# Mutating a minibinder against RsfS

The target is the ribosomal silencing factor RsfS from the Bacteroidota/Chlorobiota group.

Target sequence: MGRALKSRNKNSKELAKWCSKVAMDKLAKDIVLIDLTEIETAPADYFVLCSCDSDVQMRAIVEEVELRCKKEKVRKPRIEGYNSSYWILLDFFEVVFHIFYHQARKFYNIERLWSDGNFYKLSESGRMVAVRDKTKLLAELEQIGATEYGA

Starting minibinder: NEEEIRQLLGFFQLPHRQLAKVFNLPGVTVRQMELVVGMLENVIKDVEKLLEEAKKVDNEELKEEVEKLLKEAKEDYEEFKKKAEEKKKEEAAQ

Predicted complex (target, then binder):
């Protein structure tokens, strides 16, 4: 089974942007893309992360992904945590789409675990904008040890 | 108060498998291991508080769910802490 399934970075990048677009269309917030292609041990080429205000919004994103996969004949992801109201993961193999309830996003801080990747935020126009100062972004997300969570 | 407890239980019922996957990746760094251990330590502290609240509401099913989460988190914490310390010592000795 050689590397006939090897994805090009362009293909996985386009899938990540596609996931980001779904998140944006469903009004998710704090949409971040992490390019992991330079990290040899990474489990995927890209992570896409977004924050939601409710489990209804989270499931709406999942349902929209499934609908668009069917329409565009894209392989459906494996879904982990669908019954969770806090963290749903859509595993497309080369892209992993993390859908968080906003409080869970801060608590688990997946960005900190993968801070060696190249980070992009989605602009209001839907363009990927590189994050130059990751220290500010990560500091804002690392306040979970303060009084913010649970209050 | 019972509704709050159920919401917080749901918040902490993350797939511990996701954190374990990160911890067990080939090439995982001591920094990443220590971050996971720290996350589990915070989970344990908060779930212990949640258990105390769950004892007050006379809902056996809810209390058992909180106890199960706490047990699983403590088991993972001890295992991961030990592995992180062993890897840290191994790297320092080289």
């Amino acid at each position: 089974m050689g590397r006939a399934l090897k994805s090009r970075n362009k293909n996985s990048k386009e899938l990540a942007k596609w996931c980001s677009k779904v998140a944006m269309d469903k009004l998710a917030k704090d949409i971040v893309l992490i390019d992991l292609t330079e990290i040899e041990t990474a489990p995927a080429d890209y992570f896409v992360l977004c924050s939601c205000d409710s489990d209804v919004q989270m499931r709406a994103i999942v349902e929209e992904v499934e609908l668009r996969c069917k329409k565009e004949k894209v392989r459906k992801p494996r879904i982990e945590g669908y019954n969770s109201s806090y963290w749903i993961l859509l595993d497309f193999f080369e892209v992993v789409f993390h859908i968080f309830y906003h409080q869970a996003r801060k608590f688990y801080n997946i960005e900190r675990l993968w801070s060696d990747g190249n980070f992009y935020k989605l602009s209001e126009s839907g363009r990927m904008v590189a994050v130059r100062d990751k220290t500010k972004l990560l500091a804002e997300l690392e306040q979970i040890g303060a009084t913010e969570y649970g209050a | 108060n019972e509704e709050e407890i159920r919401q917080l239980l749901g918040f902490f019922q993350l797939p511990h498998r996701q954190l374990a996957k990160v911890f067990n990746l080939p090439g995982v760094t001591v920094r990443q291991m220590e971050l996971v251990v720290g996350m589990l330590e915070n989970v344990i502290k908060d779930v212990e508080k949640l258990l105390e609240e769950a004892k007050k509401v006379d809902n056996e099913e809810l209390k058992e769910e909180v106890e199960k989460l706490l047990k699983e988190a403590k088991e993972d914490y001890e295992e991961f802490k030990k592995k992180a310390e062993e890897k840290k010592k191994e790297e320092a000795a080289q």

All structures and binding outcomes here come from computer prediction, not from measurement.

## The binder's loop and the helices beside it

Round 1 pairs L25N with L35E. The binder's loop residue Leu25 rests on the target's Trp114, and its Leu35, in helix 2, lies against target Arg112 and Leu113. Put simply, the pair is predicted to stick about as tightly as before, so the starting design remains the running best. Asn25 only grazes target Thr41 and Pro43, while Glu35 forms a salt bridge with Arg112. That charge pair may offset the lost hydrophobic contacts.

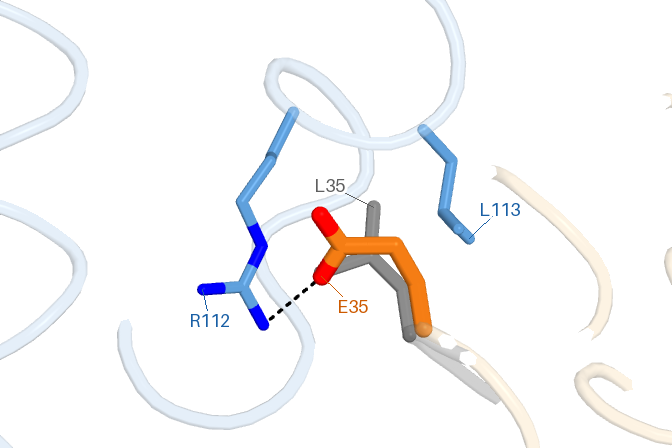
L35E beside target Arg112 and Leu113, with the old side chain gray, the new one orange and target residues blue. Throughout, dashed lines are the polar contacts of just the one model drawn; the text counts only contacts that most of the models share.

Round 2 tries V22L and M39E, at two binder positions that touch the target's Leu113. What they do, basically, is reduce predicted binding. The model cannot place this binder reliably, so its contacts are unknown. A charge next to a leucine could be costly, but the bulkier Leu22 might also be responsible.

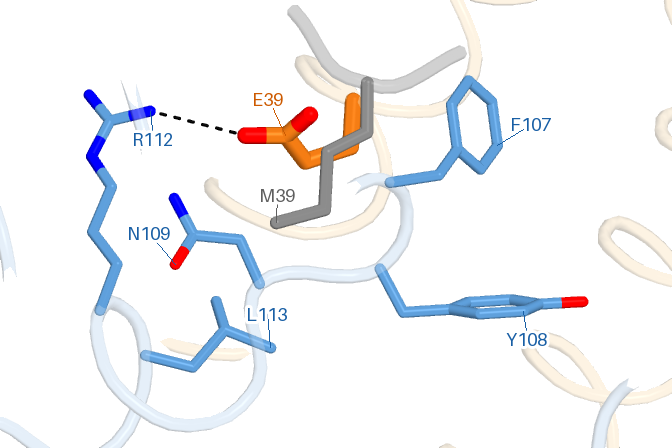
M39E with target Phe107, Tyr108, Asn109, Arg112 and Leu113.

Round 3 combines G10Q, at a glycine with no consistent target contact, and L25S, which replaces the leucine on target Trp114. Predicted binding after these mutations is weaker, and again the binder's position is uncertain. Serine would cover little of a tryptophan ring, though Gln10 may share the blame.

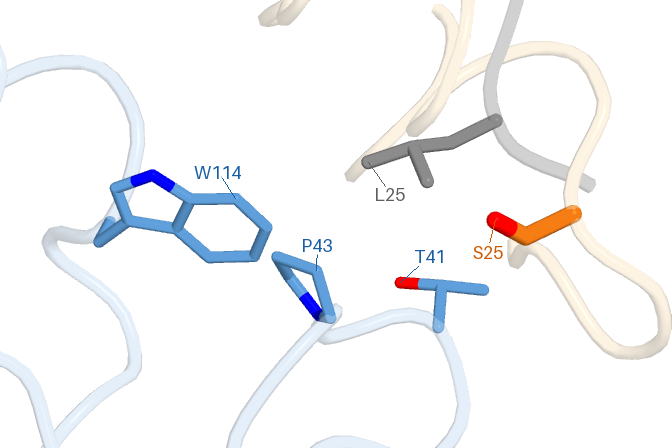
L25S with target Thr41, Pro43 and Trp114.

## Around the target's Trp87 and Leu113

Round 4 is Q18Y alone. The binder's Gln18, in helix 1, hydrogen-bonds to target Glu80 and leans on Trp87. Scoring the mutation suggests far better predicted binding, and it becomes the running best. Tyr18 contacts target Trp87, Ile110 and Leu113 and hydrogen-bonds to Trp114. Tyrosine probably suits this spot because its ring fills hydrophobic space while its hydroxyl can take a polar partner. Elsewhere, binder Leu25 gains target Pro43, Met39 reaches Asn109, and Gly27 makes a backbone hydrogen bond to Thr41.

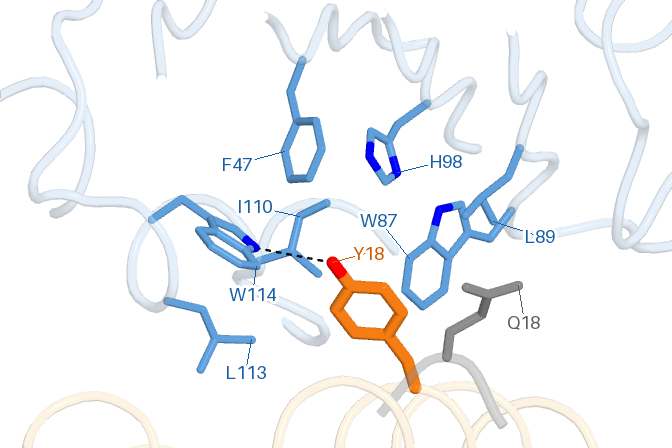
Q18Y among target Phe47, Trp87, His98, Ile110, Leu113 and Trp114.

Round 5 adds L19W and V22M to that design. The binder's Leu19 just brushes target Leu113, and Val22 now sits against Trp114. Put simply, the pair is expected to make the binder stick far less tightly. Trp19 only skims target Trp87, Phe107 and Tyr108, and Met22 finds no lasting partner. Binder Tyr18 loses Leu113, Leu25 loses Trp114, and Gln7 loses its bond to Tyr86. The extra bulk seems to push the binder out of its fit.

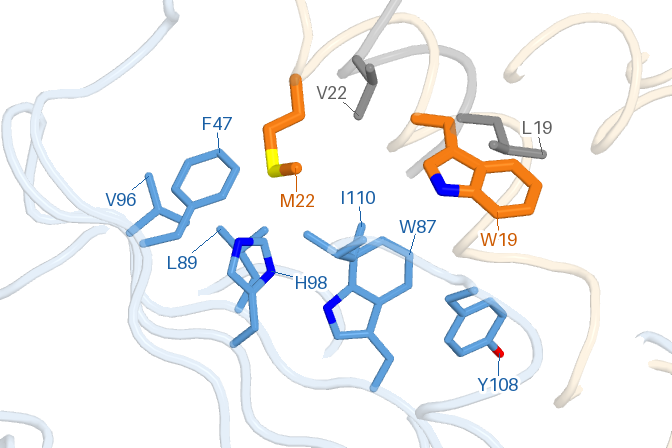
V22M and L19W near target Trp87, Tyr108 and Ile110, with the old binder laid onto the new pose.

Round 6 makes L35K and M39L in helix 2. The binder's Leu35 covers target Arg112 and Leu113, and Met39 meets Asn109 and Leu113. What this pair does, basically, is sharply reduce modelled binding. No dependable bound structure emerges. Repulsion between Lys35 and the target's Arg112 is plausible, especially as glutamate was tolerated there, but Leu39 is not tested separately.

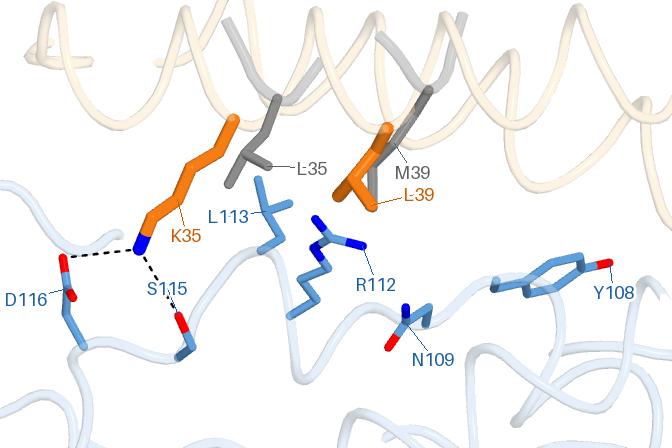
L35K and M39L near target Asn109, Arg112, Leu113 and Asp116.

## The target's stretch from Phe107 to Asp116

Round 7 is F12L, at a helix 1 ring that lies against the target's Phe107. Predicted binding after F12L is much weaker. Leu12 still touches Phe107, yet farther along the helix, binder Tyr18 and Val22 both lose their hold on target Trp114. A broad aromatic side chain here may help seat the whole helix.

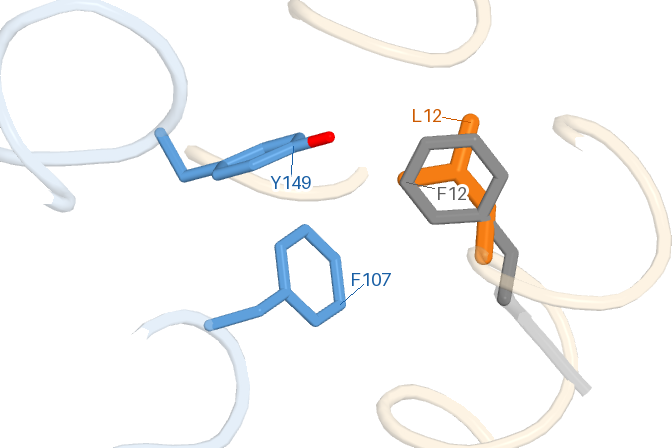
F12L beside target Phe107 and Tyr149.

Round 8 is R31T. The binder's Arg31, in helix 2, hydrogen-bonds to target Ser115 and forms a salt bridge with Asp116. The computed result suggests poorer binding to the target. Thr31 makes no regular contact, presumably because it is too short to reach either partner and has no charge to offer.

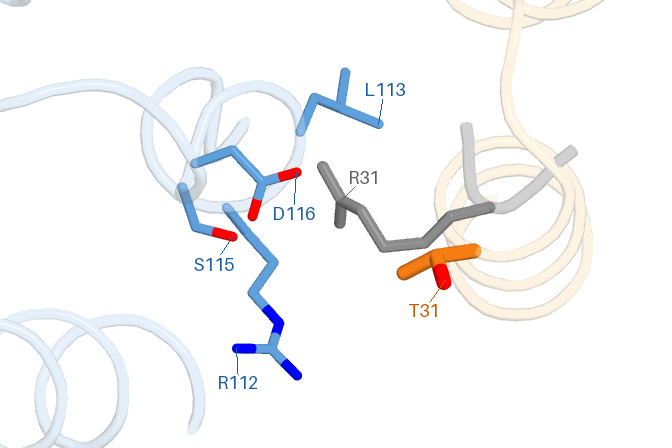
R31T with target Arg112, Leu113, Ser115 and Asp116.

Round 9 brings P15V and L19F to helix 1. The binder's Pro15 touches target Tyr108, while Leu19 has only glancing contact with Leu113. Put simply, these mutations are predicted to make the binder stick far more tightly, and both join Q18Y in the running best. Val15 contacts target Trp87 as well as Tyr108, and Phe19 settles against Ile110 and Leu113.

Binder Gln7 trades its bond to target Tyr86 for bonds to Asn83 and Ser85, and Phe11 gives up Phe107 and a backbone bond to Tyr108. Replacing proline may make the helix more regular, and phenylalanine may fill a gap too tight for tryptophan. Neither mutation can be credited alone.

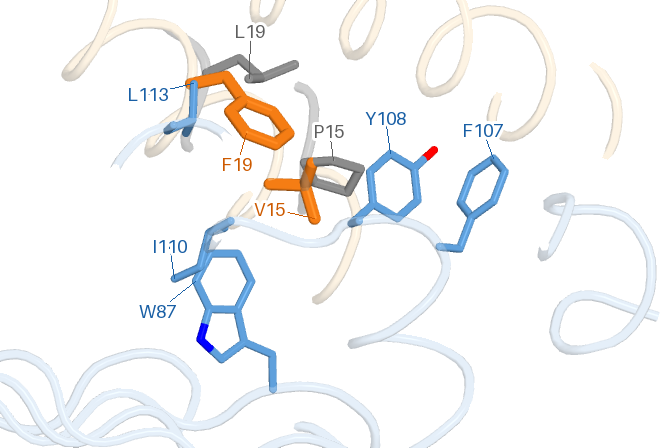
P15V and L19F with target Trp87, Phe107, Tyr108, Ile110 and Leu113.

Round 10 tests R31I and V43L. The binder's Arg31 now hydrogen-bonds to target Ser115 and the backbone of Arg112, while Val43 has both close contact and a backbone hydrogen bond with Tyr108. What the pair does, basically, is leave predicted binding about as it was, so it is not kept. Ile31 sits clear of the target, and Leu43 touches Tyr108 without the bond. Binder Phe12 and Asn42 lose Tyr108, but Phe12 gains Tyr149 and Met39 gains Leu113. These gains may compensate, or Arg31 may matter less now that it has no salt bridge to lose.

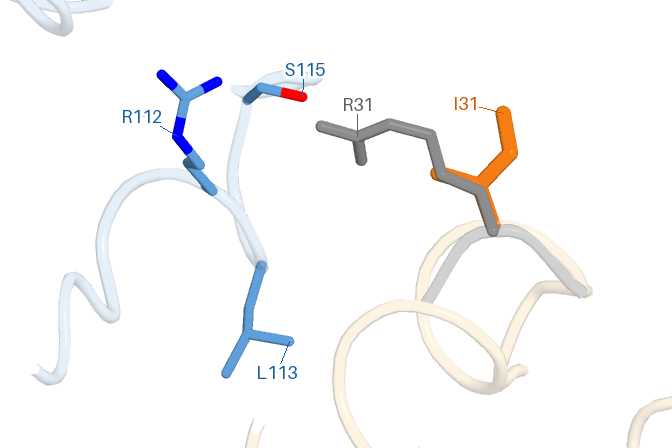
R31I near target Arg112, Leu113 and Ser115.

## The edges of the interface

Round 11 is Q7R. Early in helix 1, the binder's Gln7 hydrogen-bonds to Asn83 and Ser85 in a target loop. Modelled binding after Q7R is about the same, and glutamine stays. Arg7 merely skirts the loop from Asn83 to Tyr86. The lost bonds apparently add little, perhaps because water can satisfy the same groups.

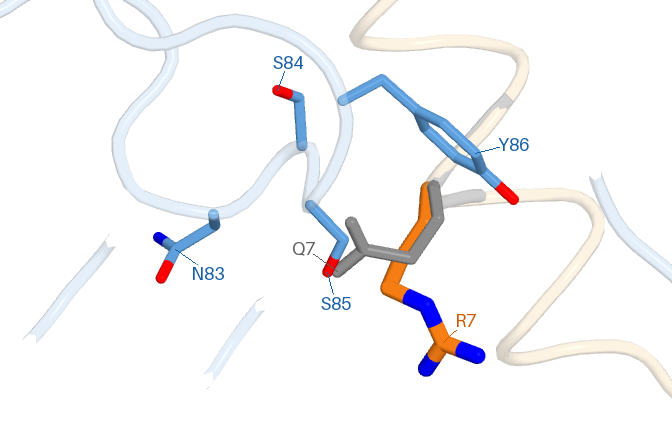
Q7R along target Asn83, Ser84, Ser85 and Tyr86.

Round 12 couples G27S with L35F. Gly27, in the binder's loop, lightly touches target Thr41, and Leu35 rests on Arg112 and Leu113. The prediction for this pair points to poorer binding. Ser27 hydrogen-bonds to Thr41 and Phe35 adds target Asn109, but binder Phe12 and Asn42 both come away from Tyr108. The larger ring may shift helix 2, or the loop may need glycine's flexibility.

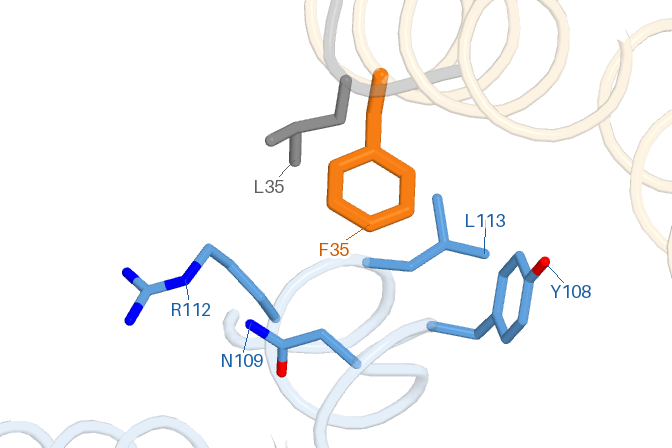
L35F with target Tyr108, Asn109, Arg112 and Leu113.

Round 13 is L25V, at the loop leucine that spans the target's Pro43 and Trp114. Put simply, L25V is expected to make the binder stick less tightly. Val25 loses both partners and only grazes target Thr41, and a new contact between binder Leu14 and target Glu80 does not make up for it. Valine is still hydrophobic, so reach is the likely problem. That fits the serine result, and asparagine may have been cushioned by L35E.

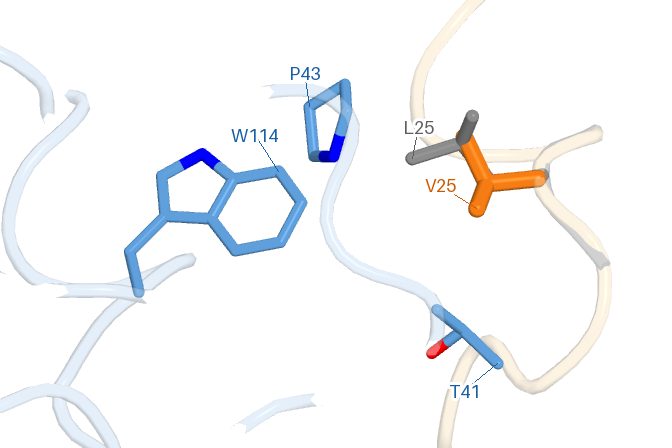
L25V with target Thr41, Pro43 and Trp114.

## Around the target's Tyr108

Round 14 makes V15Y and R17H. The binder's Val15 contacts target Trp87 and Tyr108, and Arg17 forms a salt bridge with Glu80. What these mutations do, basically, is reduce computed binding. Tyr15 adds target Phe100, Ile110 and a hydrogen bond to the Tyr108 backbone, but His17 hardly reaches Glu80. Binder Phe19 also loses Leu113, and Gln7 loses Asn83. Crowding or the missing salt bridge could outweigh the new contacts.

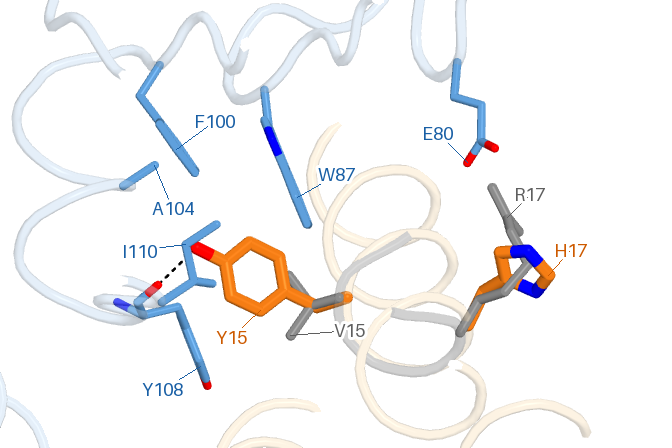
V15Y and R17H with target Glu80, Trp87, Phe100, Tyr108 and Ile110.

Round 15 tries V22I and N42M. The binder's Val22 sits against target Leu113 and Trp114, and Asn42 lies along Tyr108 with a backbone hydrogen bond to it. Predicted binding after the pair is weaker. Ile22 keeps the same partners and Met42 touches target Phe107 and Tyr108, but binder positions 42 and 43 both lose their bonds to Tyr108. That may be the cost, although every enlargement of Val22 has also come with a decline.

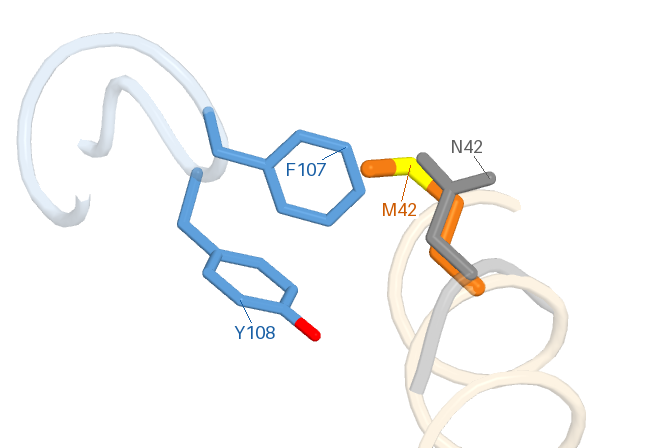
N42M beside target Phe107 and Tyr108.

Round 16 pairs F12Y with P26K. The binder's Phe12 rests on target Tyr108, and Pro26 brushes Thr41. Scoring the pair suggests essentially unchanged predicted binding, and the running best stands. Tyr12 keeps the Tyr108 contact, while Lys26 stays as peripheral as the proline. Keeping a six-membered aromatic ring at position 12 seems to be enough.

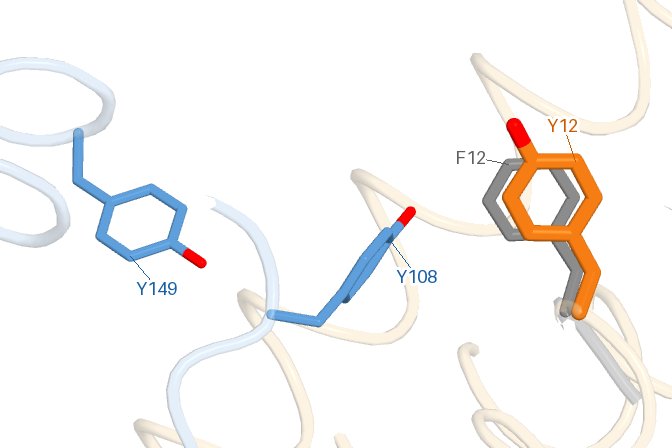
F12Y with target Tyr108 and Tyr149.

Round 17 combines F12H and L35Q, replacing the binder's ring on target Tyr108 and its leucine on Arg112 and Leu113. Put simply, the binder is predicted to stick less tightly. Gln35 keeps both partners, but His12 scarcely meets Tyr108, and binder Asn42 and Val43 lose their bonds to that residue. A smaller, more polar ring may support this patch poorly, though Gln35 could contribute too.

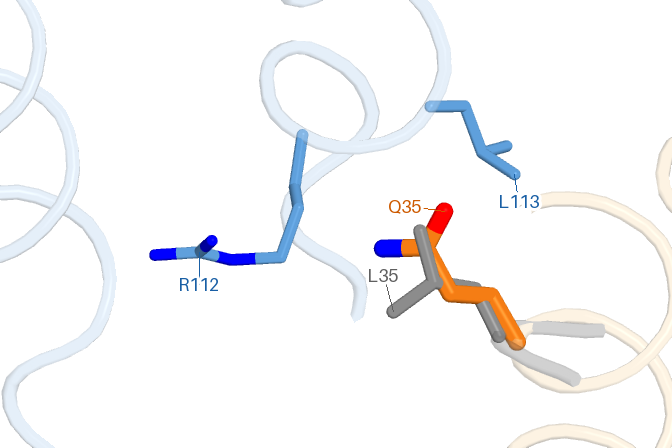
L35Q beside target Arg112 and Leu113.

## What the target wants from a binder

The overall best is the round 9 design, carrying P15V, Q18Y and L19F. It has a confidently modelled interface and is predicted to bind far better than the start.

Final sequence: NEEEIRQLLGFFQLVHRYFAKVFNLPGVTVRQMELVVGMLENVIKDVEKLLEEAKKVDNEELKEEVEKLLKEAKEDYEEFKKKAEEKKKEEAAQ

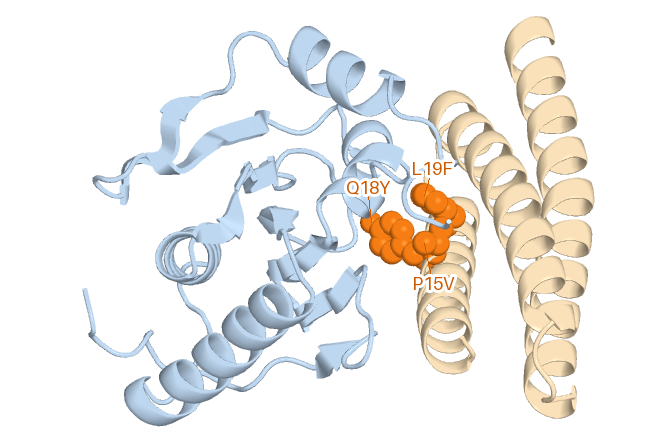
The final complex, with the target pale blue, the binder pale orange and side chains that differ from the start as orange spheres.

The predictions favor a hydrophobic, aromatic-rich face on the binder's helix 1. Tyr18 has the clearest support, fitting against target Trp87, His98 and Ile110 while hydrogen-bonding to Trp114. Binder Val15 and Phe19, favored as a pair, extend that face across target Tyr108 and Leu113. Position 12 does best with phenylalanine or tyrosine, and neighboring Phe11, though never varied, nestles among the target's aromatic rings. Toward the binder's loop, the predictions favor a compact valine at 22 and leucine's reach at 25, both meeting target Trp114.

On helix 2, they favor keeping Leu35 against target Arg112 and Leu113, with glutamate a possible alternative, and preserving the hydrogen bonds from binder Asn42 and Val43 to target Tyr108. Binder Arg17 and Arg31 are worth retaining as polar contacts, although the value of Arg31 seems to depend on context. Positions 7 and 26 look tolerant.

The clearest things to avoid are leucine at binder position 12, valine at 25 and threonine at 31. Paired mutations also cast suspicion on tryptophan at 19, larger side chains at 22, lysine at 35 and replacements for Met39. In these models, extra contacts at one position are a poor trade when the rest of the binder loses its hold on the target's Tyr108, Leu113 or Trp114.